Interviewer: The binder covers a patch of strands and loops on a DUF296 domain-containing protein from Alcaligenes.

The target reads: MLREVKHPGVQRAQPYMLAPCQTESHTQTLRAGHSLLDAFRLAGEAHDLYSAVGRFKGGQFADLHYVMPALSSSPDHSVYYSQLYTHPGPVQIEQASVTLGRNREGALWLHCHAAWRDSQGQLQAGHILPDQTILGGSPELDITYVRGAAFETLPCPETNFSLFTPVARPELLSAQAQSESLKSWIVTLAPNQNISAVLRDICQELGLTRALIRGGVGSLVGAILEPEIVVEPFVTEVLIEEGRIDLSLPAEQQVQLDVIIIDYQHGVHRGRLKPEVNSVLVTFEMVLEAA

The starting minibinder reads: GMTLKEIKKEVEKVYKEAKKALKKVEKLPSSELEKELKDLQKYYQHLMYLFMELYQNKGNDEEEIKIANKVKKALKKLQKKIKELEKKVEKLK

The predicted pose of the binder on its target:
């Protein structure tokens, strides 16, 4: 049975938003000594970075600043942020996922969920404050640059948060790309949607037998991981380590999402989402590429 | 979304209410402390929401950066006081 959370605003009619785009994927390095935001700005200079998704691992956070998910004490929000956390570092980066786009002022901004190991090797995770967190070692970055569309921050009346939202930017495609059928999409998923079912439905609607998921930052209402590991605290934040969709496989294998989850009670969980039983809490951001 | 002026005004309003609540708690008997602590926690959460909305939507403007830093400092001071009160309430149970 799917778990759901009542948000303060009117439930959105569409289970997802998407915009077709062209993607370019690269392996790069995030330069140590910079804030996370500045490191992405530098990595993106040669690629005309406007919007992207990415994953990085290795290296270190120094002067780490983050928040975690929290229970809300207000009827105006279903979930809230924790206290501010700081850690002088260094901590070893295990895995992170990012969505890059444009905030309401048009400035480059990013939404990053990361996992790291403390000095005792214990896995920690959180929502990174990107212009305050400094890289102390250079992670390896897998980045997918987005053309013809972008994640842009817009108010969300359903949740009362400002959220990255797919926006069409066809003027950012080359003339050649404008004459071609696009094979990638930036995507956000709405609250309370079955993440496995909605991703399958998107692929069916688009005529895709197989797709790769790039990036992946979001939240779920608790979670259930294979084979039957229950994340009972309902407020979570999630990053995708790897994701794929293959409709030629048996139904229970069609949507495979390997994730790291942090819950509001500080539990960190890692594994594969059990299909058909996990619902989106606030949003889930990703890129789908036809494979 | 909220303008810089609106965020600053709401931050000052919430901080003033939190300050009043802190002074009230200093004079309360232990049996009444838990309710007022919950009010302080609500003020803290609201201020955190305002901070994150300001923070994620600021540009490179110096004034926006200064306001975000001011709010971050206020959050740290309030958090410290709330933790002190939480320990006091827990000892009385």

How are mutations judged?

Designer: Every structure and outcome comes from a computed prediction of the interface, with nothing measured in a lab. Each design is compared with the working design, the best so far. Mutated residues are the binder's, and their contact partners are the target's.

Interviewer: What about p.Leu40Phe with p.Lys58Ala?

Designer: Leu40 has no lasting contact, while Lys58, in a loop, salt-bridges Asp131 and hydrogen-bonds Asn103 through its backbone. The design comes out behind in the prediction. Phe40 finds no partner and Ala58 only grazes Asn103, so the lost bonds may be responsible.

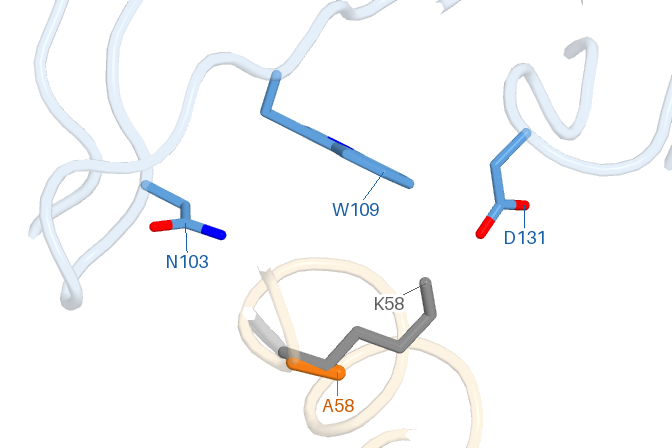
Binder p.Lys58Ala, with the old side chain gray, the new one orange, and target Asn103, Trp109 and Asp131 blue. Throughout, dashed lines are the polar contacts of just the one model drawn; some don't hold up in repeat predictions, and the text doesn't count them.

Interviewer: And p.Gly1Ala with p.Asn57Glu?

Designer: Gly1 brushes Arg104 and Pro155. Asn57, ending helix 2, rests against Arg104 and bonds to its backbone. The prediction is about level. Ala1 meets Pro155, and Glu57 adds an Arg104 salt bridge and a Thr153 hydrogen bond, without evident benefit.

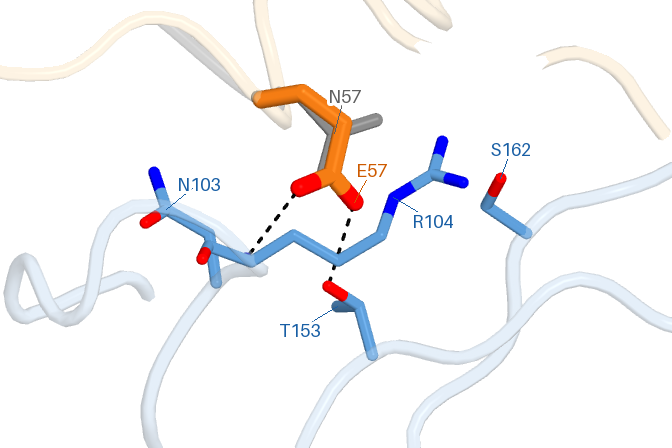
Binder p.Asn57Glu near target Arg104 and Thr153.

Interviewer: How about p.Asn57Tyr with p.Lys72Ser?

Designer: Asn57 holds Arg104, while Lys72, on helix 3, hydrogen-bonds His65 and Gln132 and touches Leu84. This pair falls behind. Tyr57 lies against Arg104 and Glu105 without the backbone bond, and Ser72 loses contact. Either loss could matter.

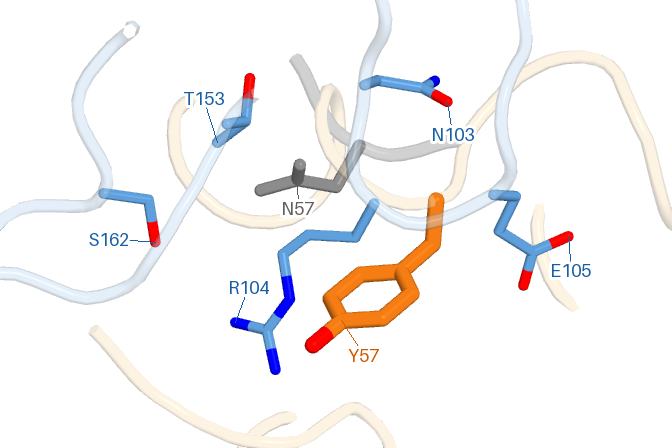
Binder p.Asn57Tyr near target Arg104 and Glu105.

Interviewer: What of p.Met2Tyr with p.Gln45Trp?

Designer: Met2 skims Arg104. Gln45, on helix 2, hydrogen-bonds Ser73 and the Leu71 and Ser73 backbones, and touches Tyr80. The prediction puts this design behind. Tyr2 still skims, while Trp45 leans on Ser73 and Ser82 without those bonds, suggesting this target loop prefers a slim polar partner.

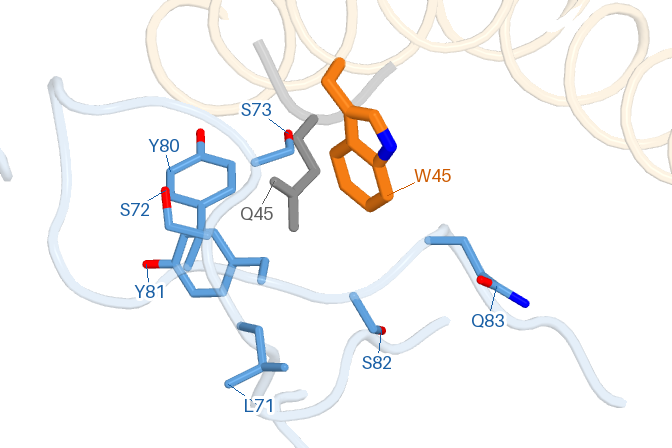
Binder p.Gln45Trp near target Leu71, Ser73 and Ser82.

Interviewer: And p.Tyr44Phe?

Designer: Tyr44, on helix 2, sits against Gln83. This comes out ahead and becomes the working design. Phe44 keeps that contact, and binder Met52 and Glu53 gain target Val67 and Phe161, respectively, although helix 3 loses some contacts. Removing the hydroxyl may let helix 2 settle better.

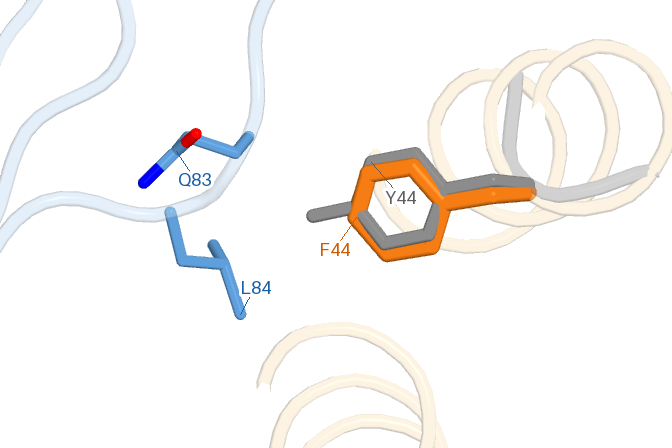
Binder p.Tyr44Phe near target Gln83 and Leu84.

Interviewer: What about p.His46Tyr with p.Gln56Glu?

Designer: Both sit on helix 2. His46 grazes Tyr80, while Gln56 touches Trp109 and bonds to Asn103 and the Ser162 backbone. The pair moves ahead, and both join the working design. Tyr46 still only grazes, and Glu56 trades Ser162 for a His127 hydrogen bond. A carboxylate may suit that histidine, but neither mutation is tested alone.

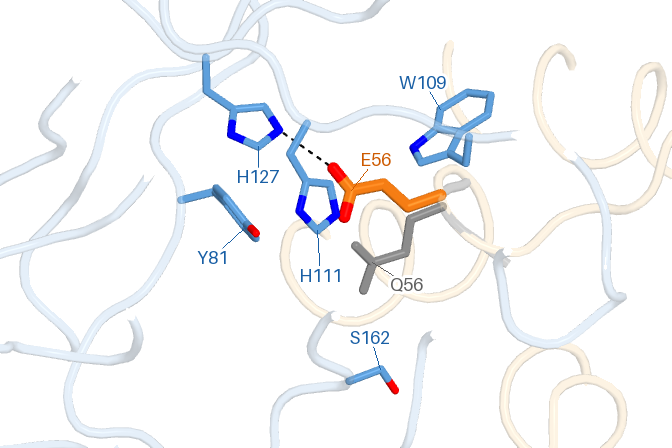
Binder p.Gln56Glu near target Trp109, His127 and Ser162.

Interviewer: How does p.Gly1Ser with p.Lys72Arg fare?

Designer: Gly1 now lacks a stable partner, and Lys72 engages His65, Gln132 and Leu84. It is roughly a tie. Ser1 reaches Pro155, while Arg72 keeps only Gln132. A long, positive side chain may suffice there, or the effects may cancel.

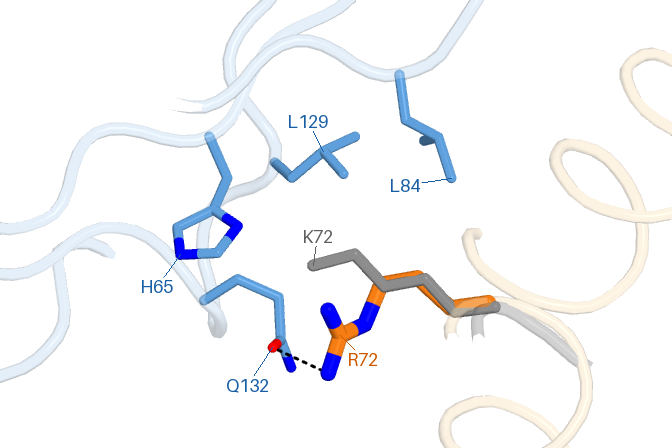
Binder p.Lys72Arg near target His65, Leu84 and Gln132.

Interviewer: And p.Leu40Phe with p.Lys76Tyr?

Designer: Leu40 has no partner, and Lys76, on helix 3, brushes Leu84 and Thr86. This lands behind the working design. Tyr76 settles against both, while binder Lys72 loses target Leu84. That trade could be costly, but so could Phe40, despite making no contact.

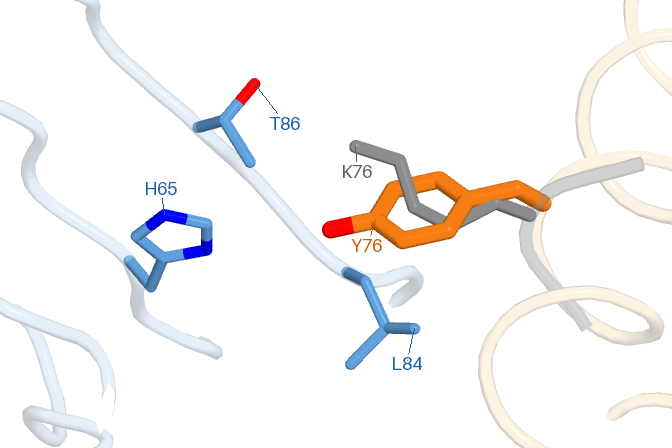
Binder p.Lys76Tyr near target His65, Leu84 and Thr86.

Interviewer: What does p.Lys58Ala do alone?

Designer: Lys58 still holds Asp131 and Asn103. Alanine comes out behind. It forfeits both bonds, and binder Glu56 switches from target His127 to His111. This isolates the mutation and suggests that lysine anchors the binder's loop.

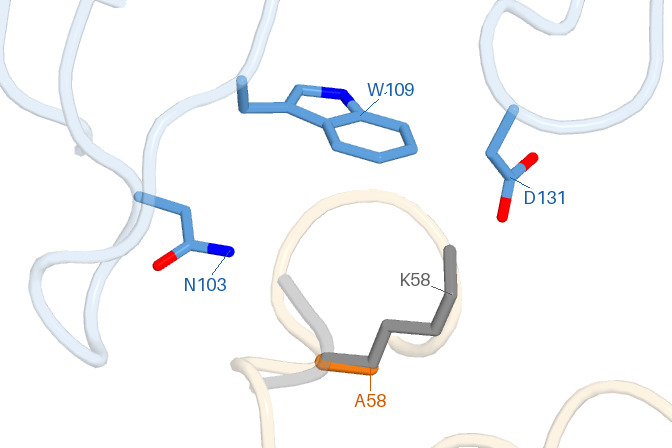
Binder p.Lys58Ala near target Asn103 and Asp131.

Interviewer: What about p.Lys76Tyr with p.Lys83Ala?

Designer: Lys76 skims Leu84 and Thr86, and Lys83, further along helix 3, hydrogen-bonds Gln83. The prediction hardly moves. Tyr76 rests on Leu84 and Ala83 loses contact, so the bond seems dispensable, unless tyrosine compensates.

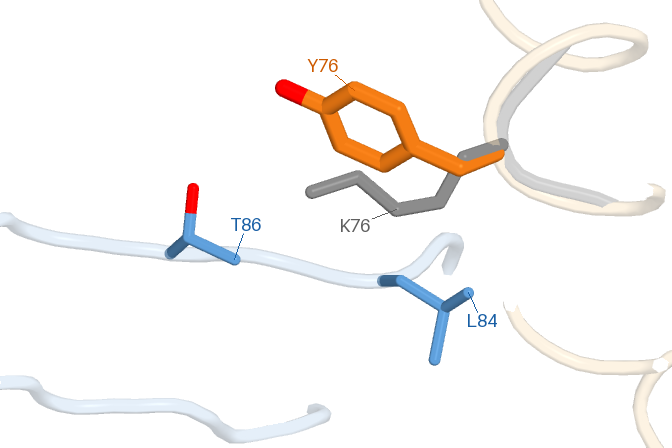
Binder p.Lys76Tyr near target Leu84 and Thr86.

Interviewer: And p.Lys58Phe?

Designer: It replaces the lysine bonded to Asp131 and Asn103, and the design drops behind. Phe58 lies against Glu105 instead. Aromatic packing apparently cannot replace those polar links.

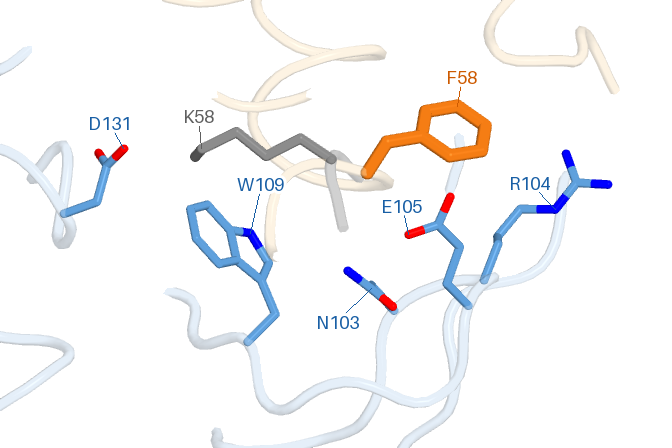
Binder p.Lys58Phe near target Asn103, Glu105 and Asp131.

Interviewer: How about p.Gly1Ser alone?

Designer: Gly1, at the binder's tip, has no lasting contact. The result is about even. Ser1 touches Pro155, probably too peripherally to matter.

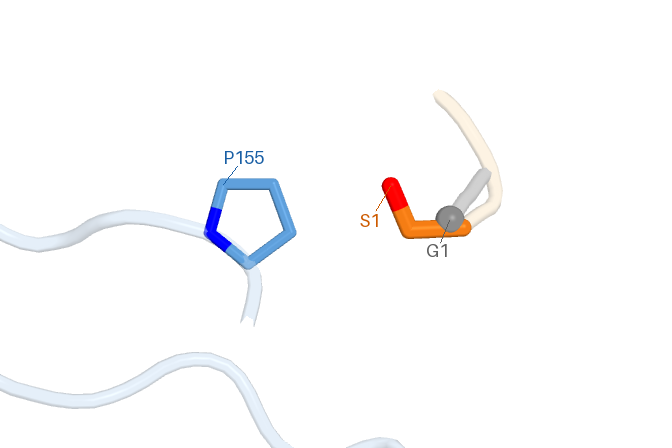
Binder p.Gly1Ser near target Pro155.

Interviewer: What of p.Tyr49Phe with p.Lys58Ser?

Designer: Tyr49, on helix 2, nestles among His77, Tyr80 and Phe161 and bonds to the Asn160 backbone, while Lys58 holds Asp131 and Asn103. The prediction places this pair behind. Phe49 keeps the packing without the bond, and Ser58 merely brushes Asn103. Losing lysine could explain it, leaving the hydroxyl's value uncertain.

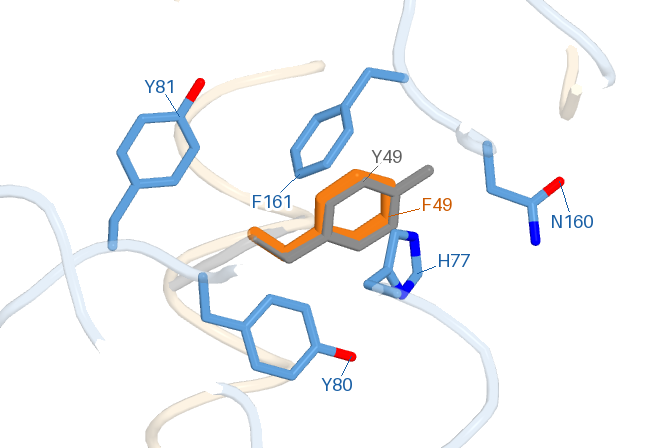
Binder p.Tyr49Phe near target His77, Tyr80, Asn160 and Phe161.

Interviewer: And p.Lys88Glu?

Designer: Lys88, on helix 3, has no stable partner. The design stays about level. Glu88 has none either, which probably explains why reversing the charge is tolerated.

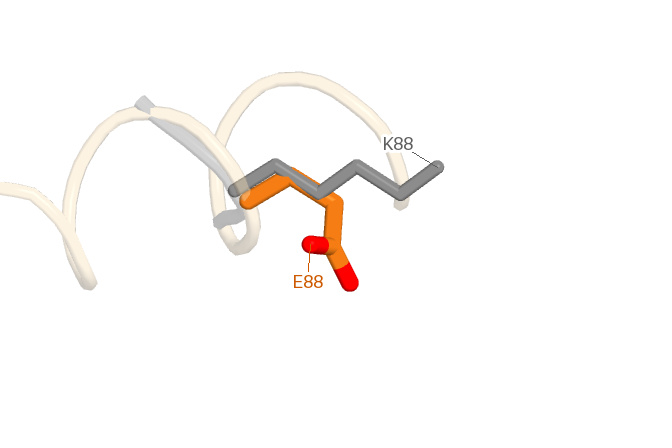
Binder p.Lys88Glu, with no target residue near enough to draw.

Interviewer: What about p.Lys42Gln with p.Tyr49Gln?

Designer: Lys42, on helix 2, leans on Ser73, while Tyr49 contacts the aromatic cluster and Asn160. This comes out far behind. Gln42 scarcely reaches Ser73, and Gln49 touches the cluster but loses the Asn160 bond. Binder Glu53 also loses contacts with target Ser162. Removing the ring and its bond is a plausible cause, though p.Lys42Gln may contribute.

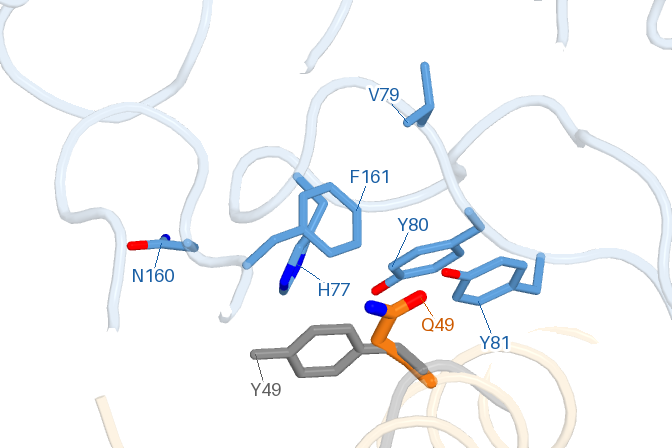
Binder p.Tyr49Gln near target His77, Tyr80, Asn160 and Phe161.

Interviewer: Which design is best overall?

Designer: The one carrying p.Tyr44Phe, p.His46Tyr and p.Gln56Glu. It finishes far ahead of the start, with a confidently predicted interface.

Its sequence is: GMTLKEIKKEVEKVYKEAKKALKKVEKLPSSELEKELKDLQKYFQYLMYLFMELYENKGNDEEEIKIANKVKKALKKLQKKIKELEKKVEKLK

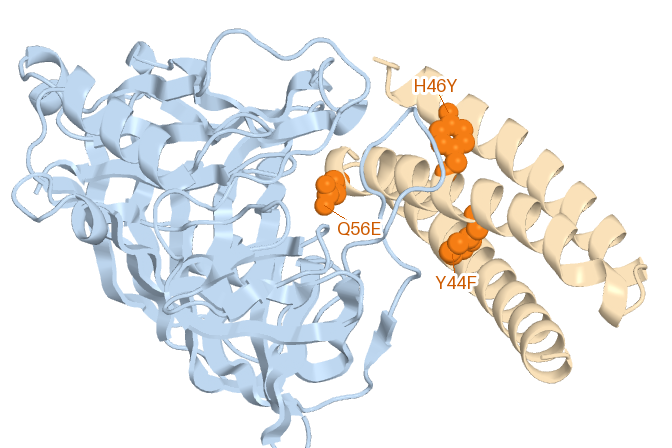
The final complex, with the target pale blue, the binder pale orange and side chains that differ from the start as orange spheres.

Interviewer: What does this target want from a binder?

Designer: The predictions favor a helix 2 that combines packing with hydrogen bonds: polar Gln45 against the target's Ser73 loop and aromatic Tyr49 in its ring cluster, both inferred from paired mutations. They also favor Phe44 beside target Gln83, and acidic Glu56 near target His127, accompanied by binder Tyr46. Binder Met48, Met52 and Tyr55 cover target Leu84, Leu129 and Trp109, though no mutation tests them.

Beyond that helix, the clearest preference is for the binder's positive Lys58 opposite target Asp131, with weaker support for a long, positive side chain at binder position 72. Avoid small or aromatic replacements for Lys58, and be wary of trading hydrogen bonds for bulk. Extra contacts at the rim bring no clear predicted gain.